A binder for this site on the Imm26 family immunity protein from Sphingobacteriaceae has to cover exposed aliphatic and aromatic side chains while accommodating the charges scattered among them. The surface also offers backbone groups that need hydrogen-bond partners once buried. All structures and effects on binding described here were inferred by computation, and none was observed experimentally.

Target sequence: MLKQKEAPGAFFKVKIDECSHTYGRIIANNVYAFYDFKTDKDESDLSLIEQSKIIFKILVNHRPIKSGAWKIVGISELSNELKKTVPFFIQEIGNLSVCWIDRNGTRERAEFQECNGLERLAVWDQIHVEKRISDYYHGVQNKYSQGLELKIPTDMG

Starting binder, a 64-residue minibinder: MDDDEDYRIRLINAYGDEVEIDEELLALARKKIKENNILDFSSDVYVIIVEFGGNIYYFLVERR

Co-folded model of the target and the binder:
Amino acid sequence: MLKQKEAPGAFFKVKIDECSHTYGRIIANNVYAFYDFKTDKDESDLSLIEQSKIIFKILVNHRPIKSGAWKIVGISELSNELKKTVPFFIQEIGNLSVCWIDRNGTRERAEFQECNGLERLAVWDQIHVEKRISDYYHGVQNKYSQGLELKIPTDMG
Amino acid sequence: MDDDEDYRIRLINAYGDEVEIDEELLALARKKIKENNILDFSSDVYVIIVEFGGNIYYFLVERR
């Protein structure tokens, strides 16, 4: 009928190398999840992708979807778990112990320890996301995500 | 100059401190902010990544 469109629940294909790819998913405005699902075939059963672990959830600009670099391959309704707003942390410049957690534009003060395990409030570009994915499948630490890690205040040691 | 009207941009080092930005790097950061419509995102502050000369730079972008 209509061509598939950018909407929450849409799955998209991301190339890993010449012979393999993985899938990501739009879960909210500018918020994307990426699956631990490497294959050399076009997967027609979205439920198999959805059963895989999510490696990370981050903010990405719309260009890779709009350009067609990440082709939408199907859509299904998000689970209640994936409908939950993804939290992102912020640290105050020059005062790393002062932290906030942002949820879809609403920011609240947080204890430093509450930021553990969260992604920093950063907007990723296609090429850096693709490198992070490639590094994951090669078992290598990603330098961009390393630079965005929660920074330890000197007064907490 | 343009930071004062629409957004503020600051370069952050590995220790979380603000550092001085050279003009060429600032121009790249501003180009990325425009091309990616960063000011249209829901939050009023974001970190972006800029690569230049083999180095990785992290900018805090704050909408006024």
């Amino acid at each position: 009928m209509l061509k598939q469109k950018e909407a929450p629940g849409a799955f998209f294909k991301v190339k890993i190398d010449e012979c393999s790819h993985t899938y990501g998913r739009i879960i909210a405005n500018n918020v994307y999840a990426f699956y631990d699902f490497k294959t050399d075939k076009d997967e027609s059963d979205l439920s198999l992708i959805e059963q895989s672990k999510i490696i990370f959830k981050i903010l990405v600009n719309h260009r890779p979807i709009k350009s067609g670099a990440w082709k939408i391959v199907g859509i299904s309704e998000l689970s209640n778990e994936l409908k939950k707003t993804v939290p992102f942390f912020i640290q105050e410049i020059g005062n790393l112990s002062v932290c906030w957690i942002d949820r879809n534009g609403t920011r609240e003060r947080a204890e430093f320890q509450e930021c553990n395990g969260l992604e920093r409030l950063a907007v990723w570009d296609q090429i850096h996301v693709e490198k992070r994915i490639s590094d994951y499948y090669h078992g290598v630490q990603n330098k961009y995500s390393q630079g965005l890690e929660l920074k330890i205040p000197t007064d907490m040691g | 100059m343009d930071d004062d009207e629409d957004y503020r941009i600051r370069l952050i080092n590995a220790y979380g401190d603000e550092v001085e930005i050279d003009e060429e790097l600032l121009a790249l950061a501003r180009k990325k902010i425009k091309e990616n419509n960063i000011l249209d995102f829901s939050s009023d502050v974001y970190v972006i990544i800029v690569e230049f000369g083999g180095n990785i730079y992290y900018f805090l972008v704050e909408r006024r």

At the start, the binder's second strand paired its Val47 backbone with target Leu121 and Val123, while its first helix, third strand and loops met the surrounding surface. Each mutant was built on the best design so far and compared with it. All substitutions are in the binder, and residues not marked as the target's are the binder's.

Gly16→Thr/Phe41→Tyr/Ile49→His greatly reduced predicted binding. Loop residue 16 lost its backbone hydrogen bond to target Gly94, and Tyr41 exchanged contact with target Asn61 for a hydrogen bond to target Asn30. On the second strand, His49 still met target Trp124, His128 and Tyr144, even hydrogen-bonding to the histidine, but a polar ring may have suited this aromatic patch less than isoleucine.

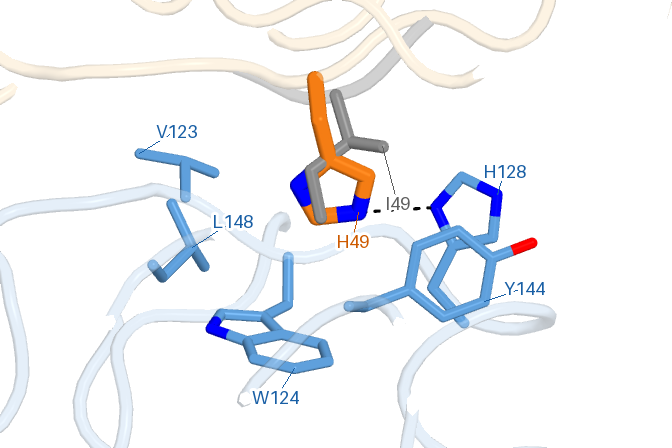
Ile49→His beside target Trp124, His128 and Tyr144, with the old side chain gray, the new one orange and target residues blue. Each close-up shows one of several predicted models, with close polar atoms joined by dashes; the discussion ignores those that don't recur across predictions.

Arg10→Leu/Phe41→Gln/Ile49→Leu ranked far worse. The original residues had rested against target Ile93, Val123 and the aromatic patch, respectively. The mutant could not be placed reliably, so no new contacts explained the loss.

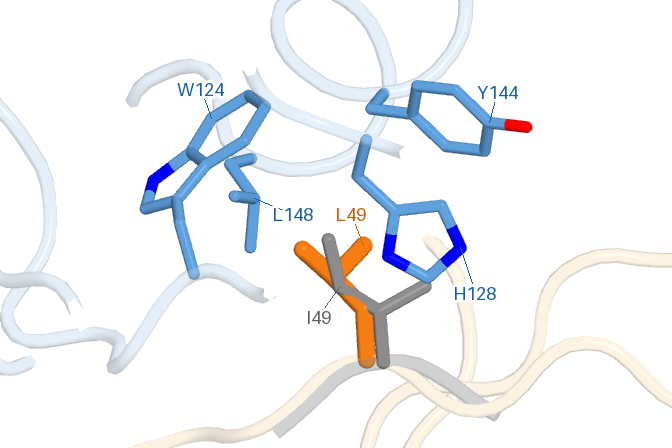
Ile49→Leu with target Trp124, His128, Tyr144 and Leu148.

The calculation strongly disfavored Ala14→Glu/Lys32→Phe/Asp44→Leu/Ile49→Leu. Hydrophobic replacements removed the salt bridges from helical Lys32 to target Asp125 and from loop residue Asp44 to target Arg107. Leu49 no longer reached target Trp124, and Glu14 stayed peripheral. Leaving target charges unpaired may have contributed.

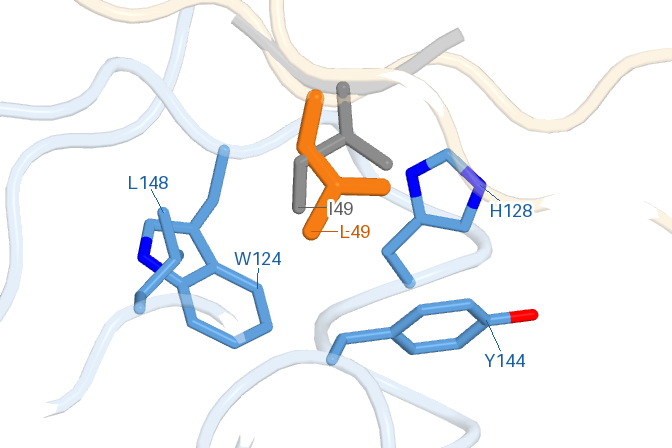
Ile49→Leu near target Trp124, His128 and Tyr144.

With Ile12→Phe/Phe41→Trp/Ser43→His/Glu51→Tyr, predicted binding fell sharply. Every side chain grew, including Ser43, which had hydrogen-bonded to target Asp102, and Glu51, which had done so to target His128 and Tyr144. Crowding was plausible, but the modelled complex was too uncertain to show it.

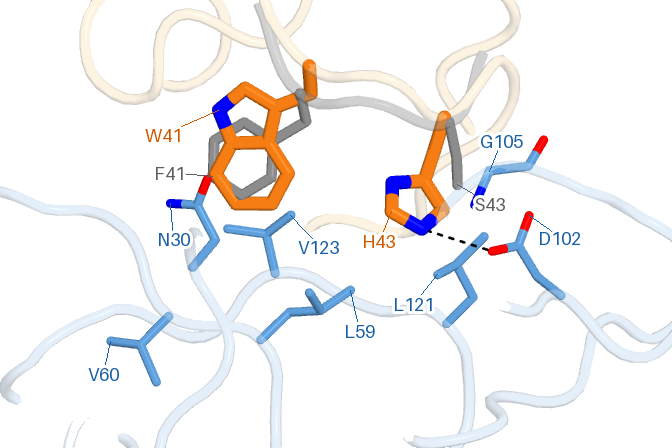
Phe41→Trp/Ser43→His near target Asn30, Leu59, Asp102 and Val123.

Tyr15→Glu/Gly16→Phe/Tyr46→Glu left predicted binding essentially unchanged. Neither Glu15 nor Phe16 held a lasting contact, and Glu46, on the second strand, kept target Val123 but gave up target Leu59 and Leu121. New contacts from Ile12 to target Arg120 and Val45 to target Ile90 may have compensated.

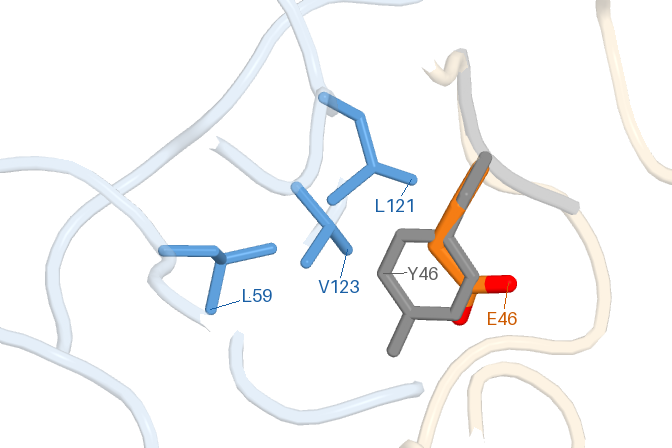
Tyr46→Glu beside target Leu59, Leu121 and Val123.

Ile12→Leu/Asn13→Gly/Ser42→Gln/Ile49→Pro was heavily disfavored by the calculation. Leu12 retained target Ile93, Gly13 made no lasting contact, and Gln42 gained a hydrogen bond to target Asn104. Pro49, however, touched only target His128. Proline lacks a backbone NH and fits poorly within strands, making it the likeliest culprit.

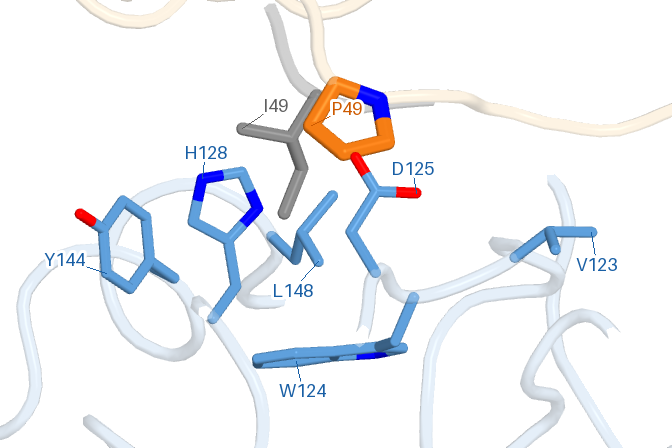
Ile49→Pro with target Trp124, His128 and Tyr144.

Asp17→Gly/Phe41→Tyr/Glu51→Gln ranked about level. Gln51 preserved the hydrogen bonds to target His128 and Tyr144, suggesting that they needed no negative charge. Tyr41 again bonded to target Asn30, and Gly16, next to the new glycine, lost its bond to target Gly94. Tolerance of both here pointed toward His49 as the first mutant's problem.

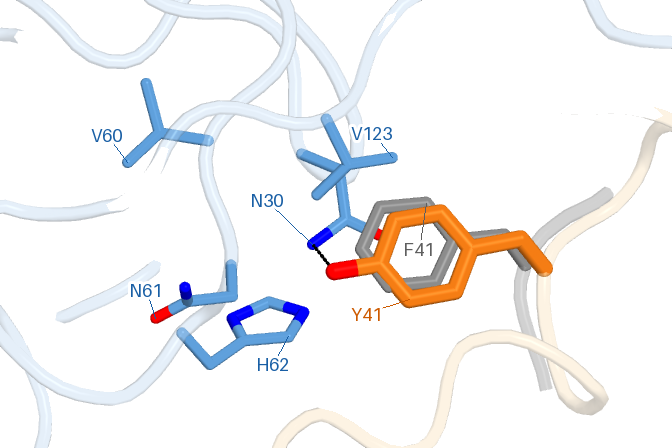
Phe41→Tyr near target Asn30, Asn61 and Val123.

Tyr15→Asp/Glu35→Lys/Ser42→Lys improved predicted binding and became the best design so far. In its loop, Ser42 had only grazed target Asn104 and Gly105; the longer lysine lay against both and hydrogen-bonded to the asparagine. Asp15 remained marginal. On the helix, Lys35 replaced a salt bridge to target Arg63 with a like-charge approach, and Ile49 lost target Trp124. Lys42 offered the clearest explanation, though it was not tested alone.

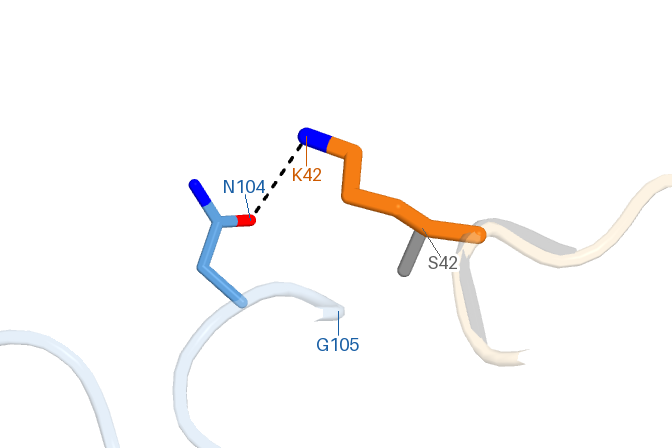
Ser42→Lys beside target Asn104 and Gly105.

Predicted binding held steady with Lys35→Gln/Val45→Ile/Tyr46→Leu/Val47→Ile, which was not carried forward. Gln35 removed the like charge near target Arg63. Along the second strand, Ile45 reached target Arg107, Leu46 kept only target Leu121, and Ile47 preserved the backbone pairing, consistent with the strand preference of β-branched residues.

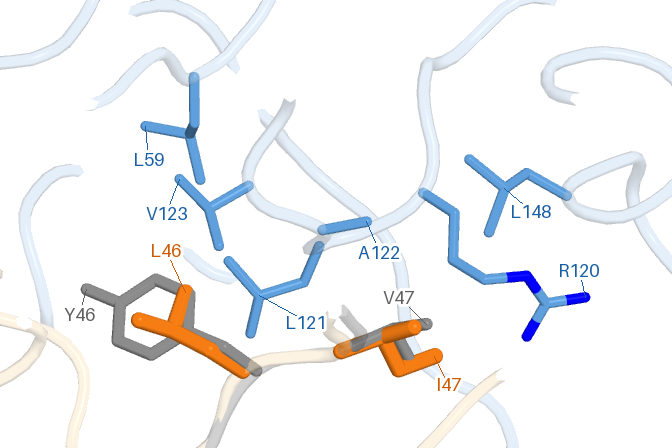
Val47→Ile/Tyr46→Leu with target Leu59, Leu121, Ala122 and Val123.

Ile12→Leu/Lys35→Arg/Phe41→Gln/Tyr58→Ile ranked much worse, and no dependable binding arrangement emerged. The substitutions removed the ring covering target Val123 and the third-strand tyrosine that had hydrogen-bonded to the backbone of target Lys143 and Tyr144. Gln41 was shared with an earlier unplaceable mutant, which cast suspicion on it.

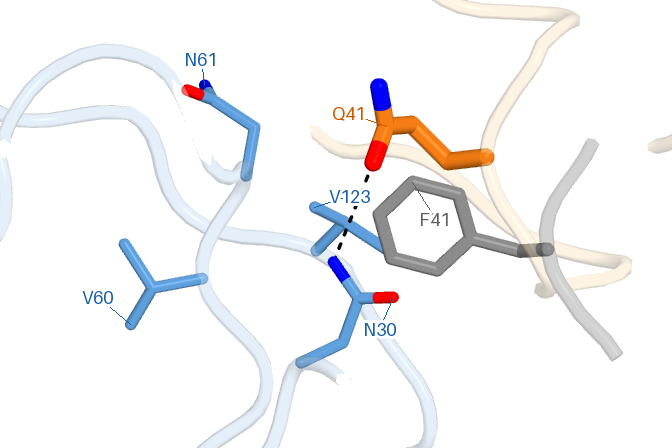
Phe41→Gln near target Asn30, Asn61 and Val123.

For Asn13→Phe/Asp17→His/Phe41→Leu/Asp44→Glu, predicted binding was reduced. Leu41 met target Leu59 in place of target Asn30, Asn61 and Val123, and Ile38 also lost that valine. Glu44 kept its charge but not the salt bridge to target Arg107, while the other new side chains found no stable partner. Uncovering the valine may have mattered most.

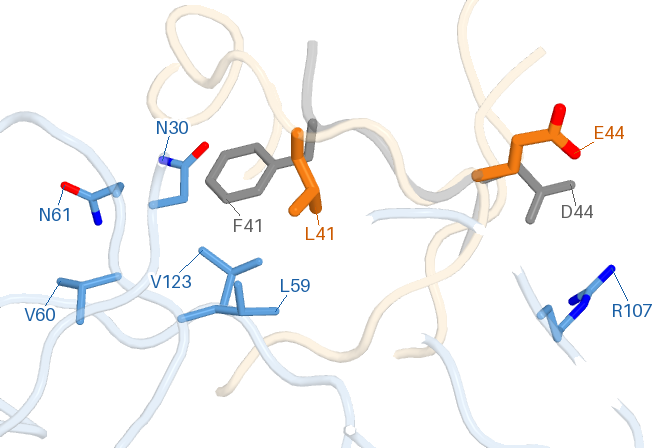
Phe41→Leu/Asp44→Glu with target Leu59, Asn61, Arg107 and Val123.

Phe41→Leu/Lys42→Tyr/Val47→Ala/Leu60→Lys caused a large drop in predicted binding. Leu41 retained only target Asn30, and Tyr42 left target Asn104 for target Leu59 and Leu121. Ala47 lost its backbone bond to that same Leu121, although Lys60 still reached target Ile93. The loop and strand pairing appeared to weaken together.

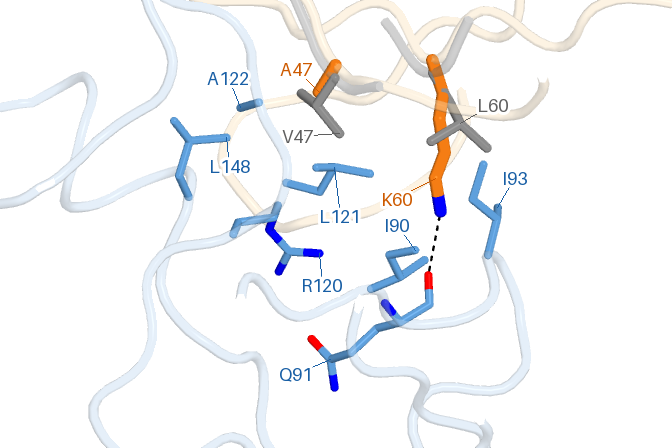
Val47→Ala/Leu60→Lys near target Ile93, Arg120, Leu121 and Ala122.

The calculation disfavored Ile12→Trp/Asn13→Lys/Asn36→His/Tyr46→Met. On the first strand, Trp12 extended beyond target Ile93 to target Arg120 and Lys151, and helical His36 added a hydrogen bond to target Asn61. Lys13 found no partner, Met46 kept only target Val123, and Gly16 lost its backbone bond. Similar losses had been tolerated before, so the contacts did not explain this result.

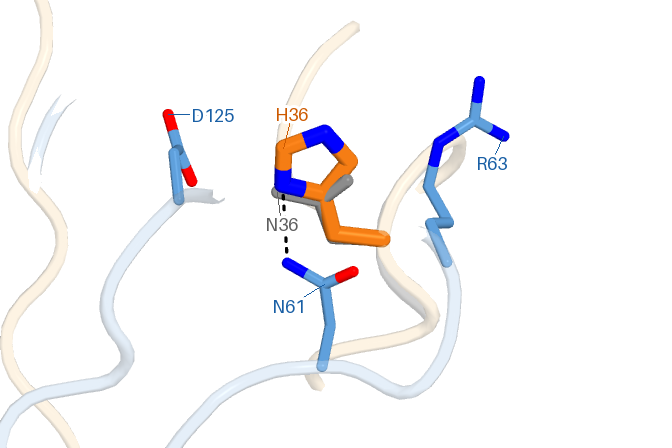
Asn36→His beside target Asn61, Arg63 and Asp125.

Arg10→Ser/Lys32→Arg/Val47→Ala/Ile56→Lys ranked worse. Ala47 kept the strand pairing this time, but Ser10 scarcely reached target Ile93 and Arg32 lost the salt bridge to target Asp125. On the third strand, Lys56 abandoned target Lys143 and Tyr144, perhaps repelled by the lysine.

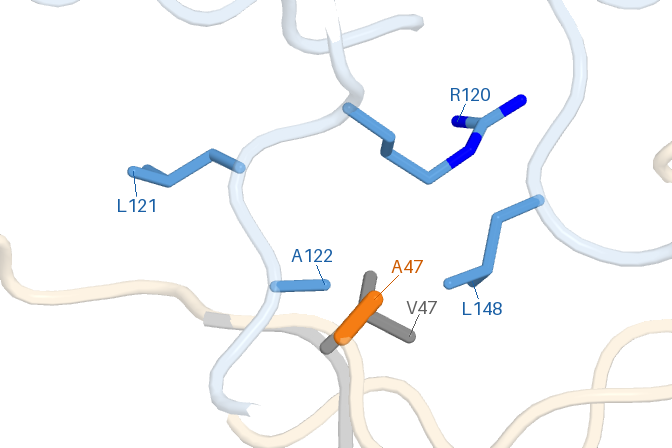
Val47→Ala with target Arg120, Leu121, Ala122 and Leu148.

Asn36→Leu/Glu51→Asp/Ile56→Pro/Leu60→Asn was favored by the calculation and became the best design so far. Leu36 traded a hydrogen bond to target Asp125 for packing against that residue and target Val123. The backbones of residues 35 and 36 now bonded to target Asn61, and Lys35 gained a salt bridge to target Asp125. Shorter Asp51 kept its hydrogen bonds and nestled against target His128, while Pro56 and Asn60 preserved their predecessors' contacts. A better-seated helix was plausible, but credit belonged to the set.

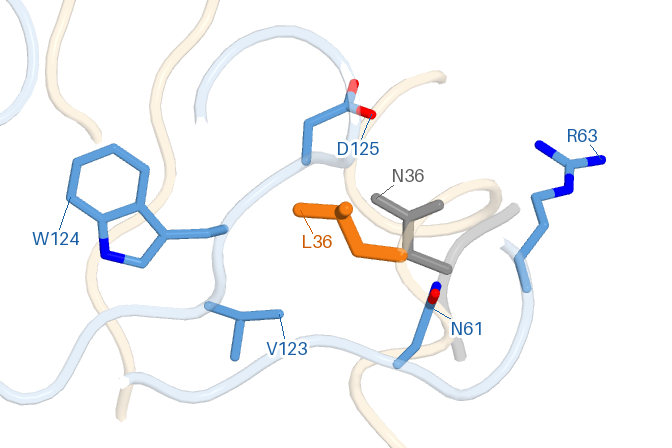
Asn36→Leu near target Asn61, Val123 and Asp125.

Asn13→Thr/Lys35→Ile/Leu36→Phe/Asn37→Met reduced predicted binding. Ile35 lay against target Arg63 but could not pair with target Asp125, and Phe36 reached target Trp124 while losing target Val123. The helix's backbone bonds to target Asn61 disappeared, suggesting poorer seating. Thr13 and Met37 added little.

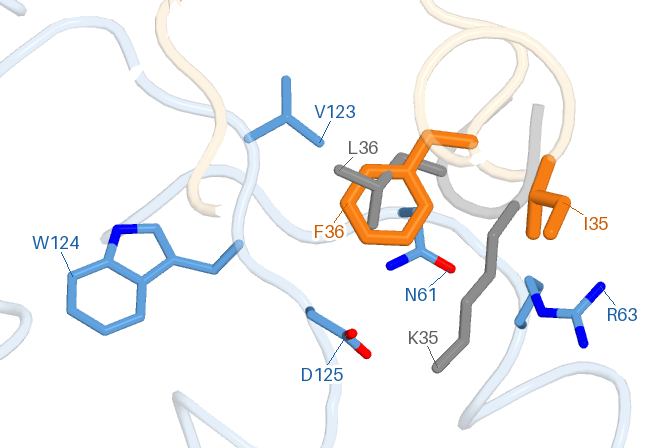
Leu36→Phe/Lys35→Ile with target Asn61, Arg63, Trp124 and Asp125.

Gly16→Tyr/Lys32→Arg/Ser43→Tyr/Pro56→Trp also ranked worse. Both tyrosines spread over more of the target, Arg32 kept its salt bridge, and Trp56 retained proline's partners. Yet residue 43 lost its hydrogen bond to target Asp102, and the helix again lost its bonds to target Asn61, along with the Lys35 salt bridge. Added bulk apparently could not replace these polar interactions.

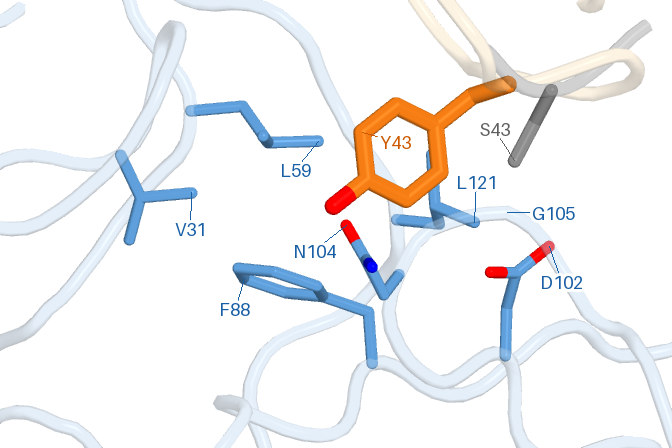
Ser43→Tyr near target Leu59, Asp102, Asn104 and Leu121.

Lys32→Met/Asp44→Glu/Tyr58→Gln made no appreciable difference to predicted binding. The salt bridges from positions 32 and 44 vanished, suggesting that neither was essential in this design. Met32 still touched target Asp125, and Gln58 kept target Leu148 while moving its hydrogen bond to the backbone of target Gly147.

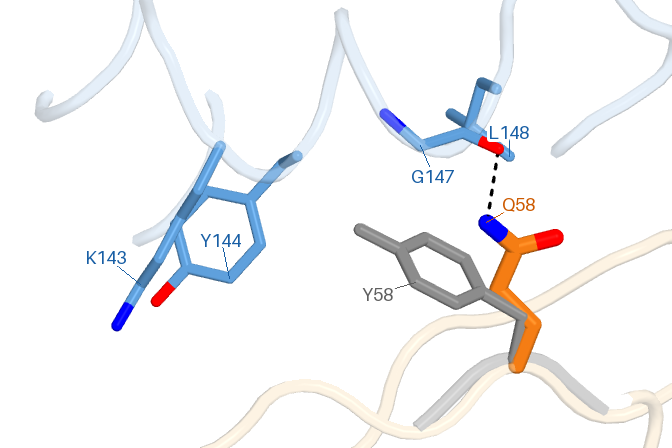
Tyr58→Gln beside target Lys143, Tyr144, Gly147 and Leu148.

The best design overall combined Tyr15→Asp/Glu35→Lys/Ser42→Lys with Asn36→Leu/Glu51→Asp/Ile56→Pro/Leu60→Asn. It ranked better than the start, and its interface was modelled with confidence.

Final sequence: MDDDEDYRIRLINADGDEVEIDEELLALARKKIKKLNILDFKSDVYVIIVDFGGNPYYFNVERR

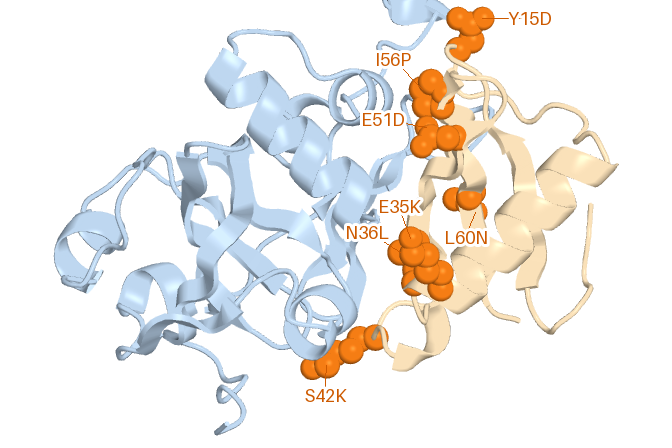
The whole final complex, with the target pale blue, the binder pale orange and side chains that differ from the start as orange spheres.

The predictions favored a core of Val or Ile at binder position 47, pairing with target Leu121 and Val123, Ile49 against target His128 and Tyr144, and Phe or Tyr at 41 over target Val123. Around it, they favored Lys35 and Leu36 near target Asn61 and Asp125, Lys42 reaching target Asn104, and small, polar Ser43 at target Asp102. Position 51 accepted Asp, Glu or Gln as a hydrogen-bond partner for target His128 and Tyr144, beside a compact nonpolar residue at 56. Position 46 and the salt bridges from 32 and 44 appeared more negotiable.

Because substitutions always came in groups, the cautions are inferences too. The calculations argued against replacing Ile49 with His, Leu or Pro, putting Leu or Gln at 41, shrinking Val47 to Ala, or adding bulky aromatics at the expense of well-placed hydrogen bonds.